# Reading a nanobody interface, swap by swap

Our target is an SMI1/KNR4 family protein from Bacillus.

Target sequence: MDRDHISQLLPLKICNGWSVVLNNLSSEKRMQEKYELLKLQNEKRNAVIKVIFENDQYHVKVAGLKTEKIYEEKSFNEIEQLLEELEYQIWTVGSGVLEGLQPLSQHVPNFLRLKIPEGWTVDYISLKDTDPKTLEANDDAWLFDFNQDLLQISHKAKNLLLDVGWYPEGDPTGSYGIELIKNGDWENPLEDIMCTGLKELTTQLDHIFMKEMKNEY

Starting nanobody, numbered sequentially like the target: QVQLVESGGGSVQAGGSLRLSCAASGRTFYIKNTAWFRQAPGKERENVAVIMRPAGYTYYAESVKGRFTISRDNAKNTVYLQMNSLKPEDTAVYYCAAEQVDLDSDGEIQRTIYWGQGTQVTVSS

Computed backbone of the complex, before any changes:
Amino acid sequence: MDRDHISQLLPLKICNGWSVVLNNLSSEKRMQEKYELLKLQNEKRNAVIKVIFENDQYHVKVAGLKTEKIYEEKSFNEIEQLLEELEYQIWTVGSGVLEGLQPLSQHVPNFLRLKIPEGWTVDYISLKDTDPKTLEANDDAWLFDFNQDLLQISHKAKNLLLDVGWYPEGDPTGSYGIELIKNGDWENPLEDIMCTGLKELTTQLDHIFMKEMKNEY
Amino acid sequence: QVQLVESGGGSVQAGGSLRLSCAASGRTFYIKNTAWFRQAPGKERENVAVIMRPAGYTYYAESVKGRFTISRDNAKNTVYLQMNSLKPEDTAVYYCAAEQVDLDSDGEIQRTIYWGQGTQVTVSS
Repeated sequence: MDRDHISQLLPLKICNGWSVVLNNLSSEKRMQEKYELLKLQNEKRNAVIKVIFENDQYHVKVAGLKTEKIYEEKSFNEIEQLLEELEYQIWTVGSGVLEGLQPLSQHVPNFLRLKIPEGWTVDYISLKDTDPKTLEANDDAWLFDFNQDLLQISHKAKNLLLDVGWYPEGDPTGSYGIELIKNGDWENPLEDIMCTGLKELTTQLDHIFMKEMKNEY
Repeated sequence: QVQLVESGGGSVQAGGSLRLSCAASGRTFYIKNTAWFRQAPGKERENVAVIMRPAGYTYYAESVKGRFTISRDNAKNTVYLQMNSLKPEDTAVYYCAAEQVDLDSDGEIQRTIYWGQGTQVTVSS
């Protein structure tokens, strides 16, 4: 079976306001040439985050979107060190630290890591990496982390909106609902899927991304 | 059950402006999407604009893009359609619609669409 691009991507905590301009960030260890791995931009924060592989190292750069001022530049030999810094920068820059604002949390929240390909913008995320199958029915997480507003991402060039919620809100017997809409046509969604587990949710999202990249939407 | 009441329709000369309101009441907690549709005499109903919570994603039909603006006031459970640079071809009955998402008794996703009764917009040349 041919390996697809989505299966090769490393999943990331990409938070509110970030557009994925380019995503080639892979778990494969053979980076043999200069290679753009990731470009994220956030218009609200006037910021760009880039990752390149060059000279056998990963390079993370945080810059102004319009000014090209460089705020941060770091290099790492190991992918895990890169990922830690990258997710920290996504969260803190997305929270407005370049403008002197404070993040709502000093630590990167436990958002579900996603393999979001180029062309998508994260409009809203509160979706956590908590598997509902591991929770007791009386867990407070049902009240705070399982509502109908978990993930909303858009592909502006194709007029696609991907929405994820938990239904009914706060109900341990409920389900994730995944809806893909084109051109605002919620009466005829392109995808309308339910599932009850975090692994199943991730599989369905990756499949939708793969179909989008194949121009099947 | 959700009830939608449109207001703000009327007659205006070409080039004028109108603002429509769609006030929602009842079990509004689960509403995900609100849209404006329009239907001119002898034509099929068409989607004019959509707004979705929580991020405020918007969509506009090409025929109105740049002239119409949809917005939402969550505190009032009201969605607005600001219509500028109106043309005679904008003459139609305008309907708001809202999508509620829930589970049915069998644990399956159920999507319910509520419609308002409509408000007439007439644009004279």

Every structure and outcome here is computed, and none comes from an experiment.

## 1. I31L

We begin in the binder's CDR1, where Ile31 only grazes the target's Gln148, and swap it for leucine. Predicted affinity is about the same. Leu31 finds no lasting partner, so this position seems to contribute little. The starting design remains our reference.

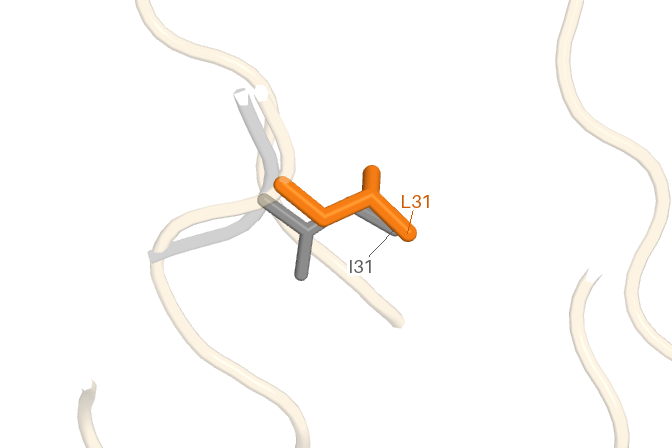
The I31L swap, with no target residue near enough to draw; in these close-ups the old side chain is gray, the new one orange and target residues blue. Throughout, dashed lines are the polar contacts of just the one model drawn; the text follows the consensus of the predictions, so the two can differ.

## 2. Y57W

In CDR2, the binder's Tyr57 rests against the target's Ser154 and Leu161. With tryptophan there, the variant is predicted to bind more tightly and becomes the reference.

Trp57 keeps Leu161 and trades Ser154 for Gly184, while binder Ile109 picks up target Ser175. The broader ring probably covers the greasy surface around Leu161 better.

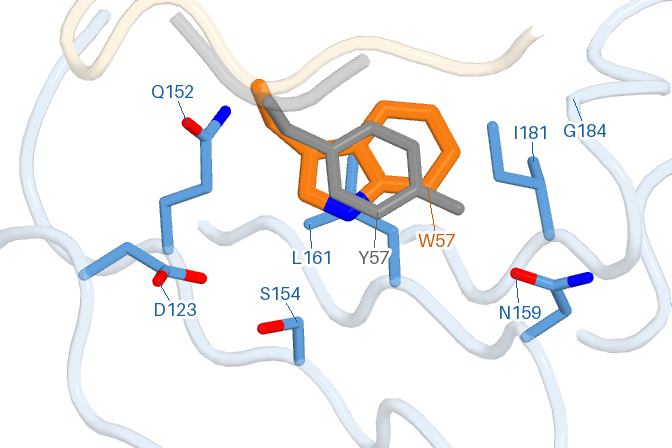
Y57W among target residues including Ser154, Leu161 and Gly184.

## 3. Y59R and A98M

Now take two swaps together. The binder's Tyr59, in CDR2, lies on the target's Asn183 and Gly184, and Ala98, in CDR3, just brushes target Trp186.

Predicted binding is far weaker, and we keep neither. The model cannot place this binder reliably, so there are no new contacts to read. Losing the ring or crowding position 98 could each be responsible.

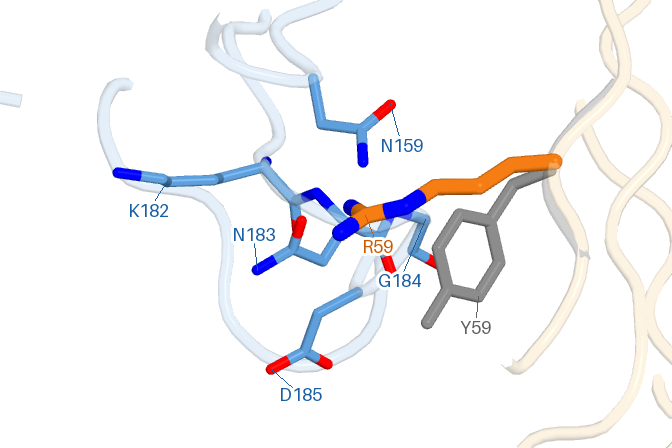
Y59R, overlaid on the earlier design's pose, near target Asn159, Asn183 and Gly184.

## 4. R53H

The binder's Arg53, in CDR2, touches the target's Gln148, forms salt bridges with Asp149 and Glu169, and hydrogen-bonds through its backbone to Gln152. Histidine in its place ranks about the same, so the reference stands.

Of those contacts, only the backbone bond survives. The salt bridges appear dispensable, perhaps because water competes for them.

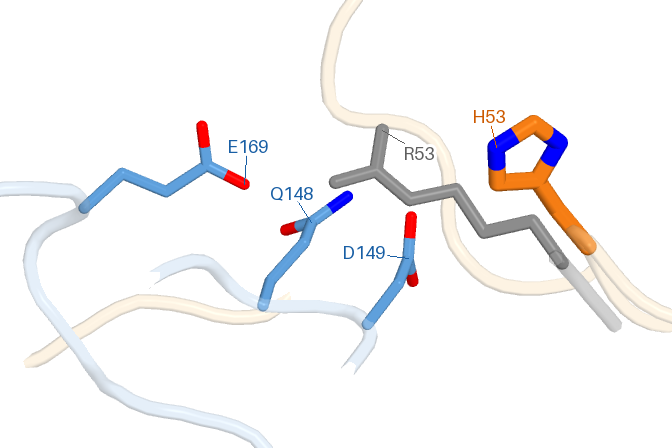
R53H beside target Gln148, Asp149 and Glu169.

## 5. I109V

Over in CDR3, the binder's Ile109 sits against the target's Tyr167, Ser175 and Met194. Shortening it to valine is predicted to diminish binding, and isoleucine stays.

Val109 reaches only Met194, and binder Ala55 loses its backbone bond to target Gln152. Valine is probably too short to span this largely hydrophobic patch.

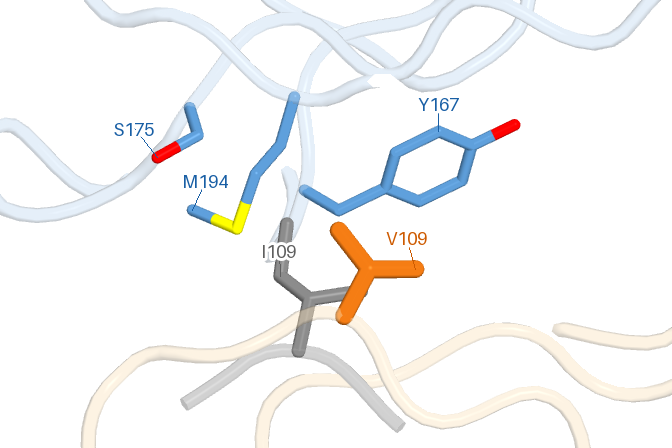
I109V facing target Tyr167, Ser175 and Met194.

## 6. Y30A

Back in CDR1, the binder's Tyr30 leans on the target's Glu169. Cutting it down to alanine leaves predicted affinity essentially unchanged, and the reference stays too. Ala30 merely skims target Gln148, which suggests that the contact with Glu169 is worth little.

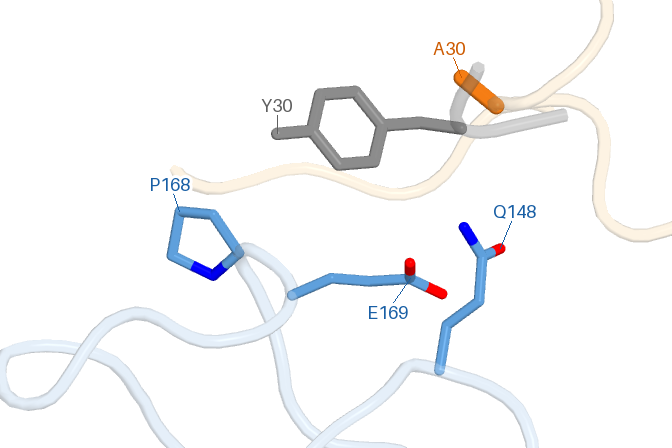
Y30A near target Gln148, Pro168 and Glu169.

## 7. Y30F

Take the same binder tyrosine, still against target Glu169, and remove only its hydroxyl. This variant ranks worse and is set aside.

Phe30 also just skims target Gln148. Elsewhere, binder Asn33 and Ala55 lose hydrogen bonds to target Trp186 and Gln152, and binder Ile109 leaves target Ser175. Since alanine is tolerated, the missing hydroxyl alone is no explanation; the ring may settle awkwardly without it.

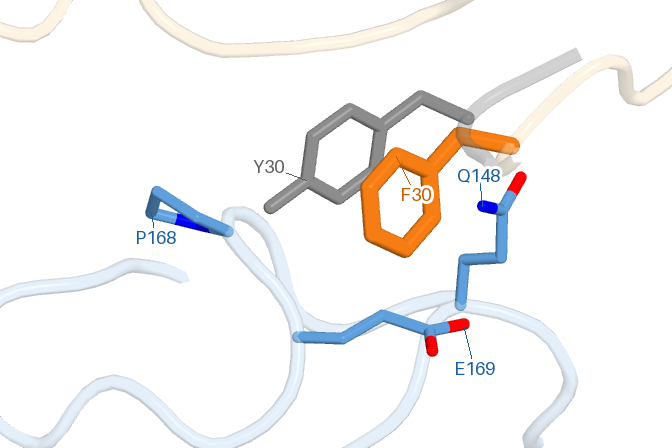
Y30F with target Gln148, Pro168 and Glu169.

## 8. M52A and P54R

Both swaps fall in CDR2. The binder's Met52 contacts the target's Leu161 and Asp163, while Pro54 nestles against Tyr124 and Asp149.

The pair is predicted to bind much more weakly and is dropped. No trustworthy docked structure emerges. Alanine may leave a cavity, or arginine may overfill the proline's niche, but we cannot separate the two.

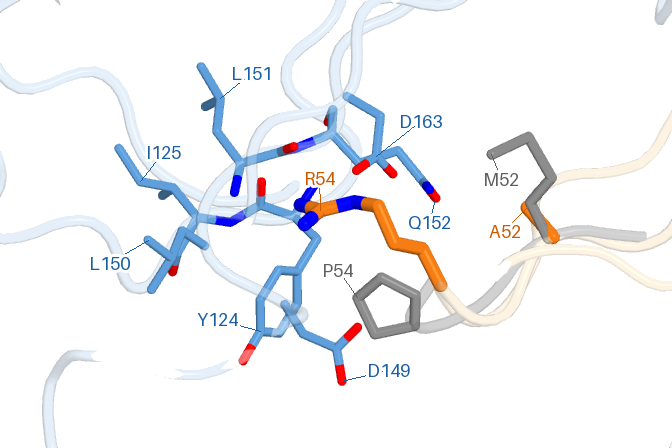
M52A and P54R, overlaid on the earlier design's pose, near target Tyr124, Asp149, Gln152 and Asp163.

## 9. E99R

The binder's Glu99, in CDR3, lies against the target's Trp186 and close to Glu179, another negative charge. We swap it for arginine. Predicted affinity is far higher, and this is our new reference.

Arg99 forms a salt bridge with Glu179, still rests on Trp186, and hydrogen-bonds to that tryptophan's backbone. Turning repulsion into attraction likely outweighs the contacts lost elsewhere, including the bridge from binder Lys32 to target Asp149.

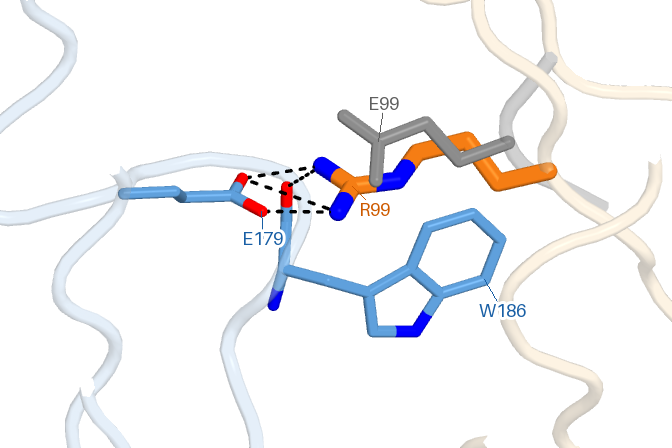
E99R with target Glu179 and Trp186.

## 10. R111K

Also in CDR3, the binder's Arg111 lies along the target's Glu179 and forms salt bridges with both it and Asp192. Lysine makes no real difference to predicted binding, so we keep arginine. Lys111 preserves the bridges, suggesting that either positive side chain will serve.

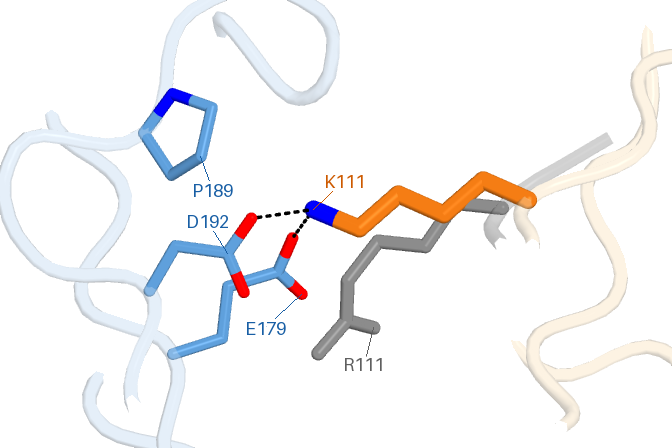
R111K near target Glu179, Pro189 and Asp192.

## 11. G107Y

The binder's Gly107, in CDR3, is only marginally in contact with the target's Met194. With tyrosine here, predicted binding is weaker, and the swap is discarded.

The ring finds no stable partner. Binder Lys32 regains target Asp149, while binder Phe29 loses a backbone bond to target Gln148. These shifts explain little; perhaps the loop needs glycine's flexibility.

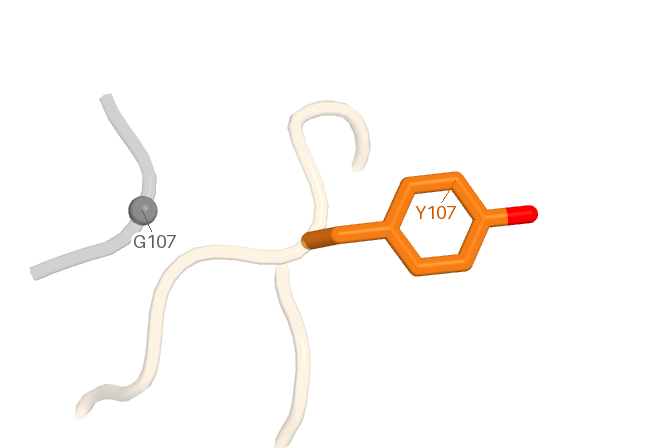
G107Y, with the old binder overlaid on the new pose and no target residue near enough to draw.

## 12. Y59E

We return to the binder's Tyr59, lying on target Asn183 and Gly184, and try glutamate. The variant is predicted to bind more weakly, so tyrosine stays.

Yet Glu59 keeps those neighbours and adds a hydrogen bond to target Asn159. Other contacts come and go, with binder Lys32 losing its bond to target Tyr167. A flat ring may simply suit this loop better than a charge that must shed water.

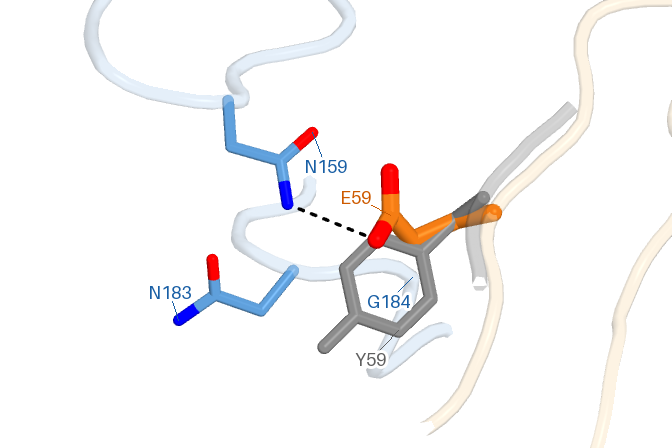
Y59E against target Asn159, Asn183 and Gly184.

## 13. R53V and R99K

Here the binder's Arg53, bridging to target Asp149, becomes valine, and Arg99, engaging target Glu179 and Trp186, becomes lysine. The combination ranks about level with the reference and is not carried forward.

Val53 gives up the bridge but retains the backbone bond to target Gln152, as histidine did. Lys99 reproduces arginine's contacts, which fits the idea that a long, positive side chain is what counts there.

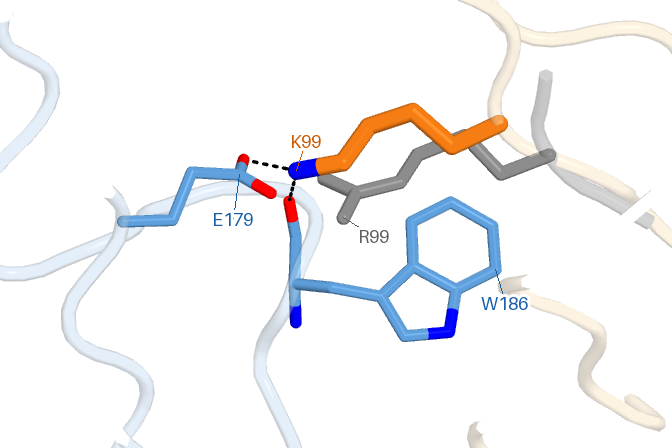
The R99K swap beside target Glu179 and Trp186.

## 14. N33Y

In CDR1, the binder's Asn33 touches the target's Trp186. Swapping in tyrosine leaves predicted affinity roughly where it was, and the reference holds.

Tyr33 keeps Trp186, reaches target Ile181, and hydrogen-bonds to Asp163 and Glu179. Meanwhile, binder Arg53 loses its bridge to target Asp149 amid other rearrangements. Gains and losses may cancel: a richer set of contacts need not rank better.

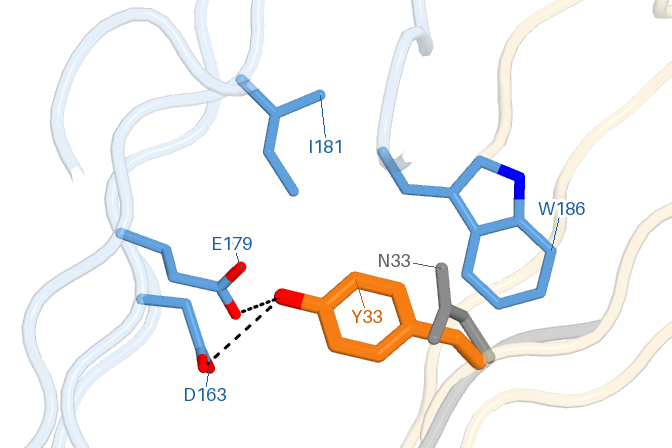
N33Y among target Asp163, Glu179, Ile181 and Trp186.

## 15. K32H and R99L

The binder's Lys32, in CDR1, forms a salt bridge with the target's Asp163 and hydrogen-bonds to Tyr167 and the Gln148 backbone. It becomes histidine, while binder Arg99, partner of target Glu179 and Trp186, becomes leucine.

This variant ranks far worse and is abandoned. Its placement on the target is too uncertain to interpret. Stripping positive charge from opposite an acidic surface is a plausible cause, though we cannot apportion it between the swaps.

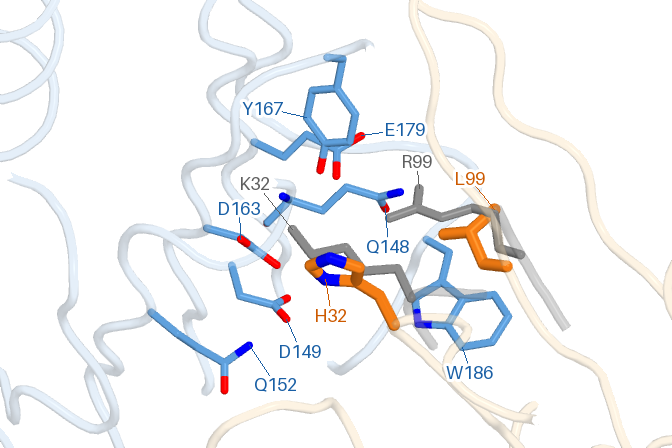
K32H and R99L near target Gln148, Asp163, Tyr167, Glu179 and Trp186.

## 16. A55S and I109L

The binder's Ala55, in CDR2, touches the target's Asp123 and bonds through its backbone to Gln152. Binder Ile109, in CDR3, rests on target Tyr167 and Met194. Serine and leucine together are predicted to boost binding, and both enter the reference.

Ser55 adds a side-chain hydrogen bond to Gln152, Leu109 keeps isoleucine's partners, and binder Trp57 gains contact with target Ser154. The new bond is an appealing explanation, but neither swap is tested alone.

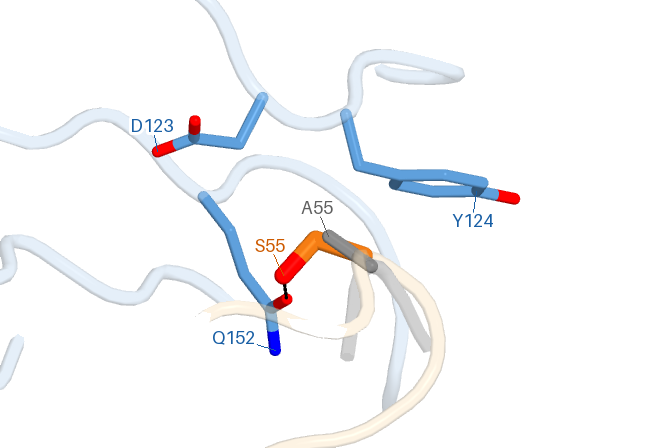
The A55S swap beside target Asp123, Tyr124 and Gln152.

## What this target wants

The best design carries A55S, Y57W, E99R and I109L. It is predicted to bind far more tightly than the start, with a confidently modelled interface.

Final sequence: QVQLVESGGGSVQAGGSLRLSCAASGRTFYIKNTAWFRQAPGKERENVAVIMRPSGWTYYAESVKGRFTISRDNAKNTVYLQMNSLKPEDTAVYYCAARQVDLDSDGELQRTIYWGQGTQVTVSS

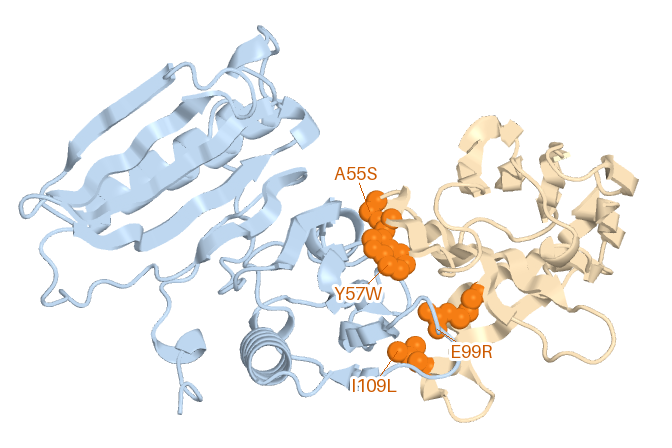
The final complex, with the target pale blue, the binder pale orange and the changed side chains as orange spheres.

Above all, the predictions favor a long, positive side chain at binder position 99, meeting target Glu179 and lying against Trp186. The binder's Lys32 and an arginine or lysine at 111 answer the target's other nearby acids, Asp163 and Asp192.

They also favor tryptophan at binder position 57 over target Leu161, tyrosine at 59 on Asn183 and Gly184, and leucine or isoleucine at 109 across Tyr167 and Met194. Serine at 55, tested only alongside Leu109, offers a hydrogen bond to target Gln152. Binder Met52 and Pro54 are prudent to keep, while positions 31, 33 and 53 tolerate the swaps tried.

On the binder, the predictions argue against glutamate at 99 or 59, valine at 109, tyrosine at 107 and phenylalanine at 30. Charge seems to pay where it meets the right partner, and extra contacts alone promise nothing.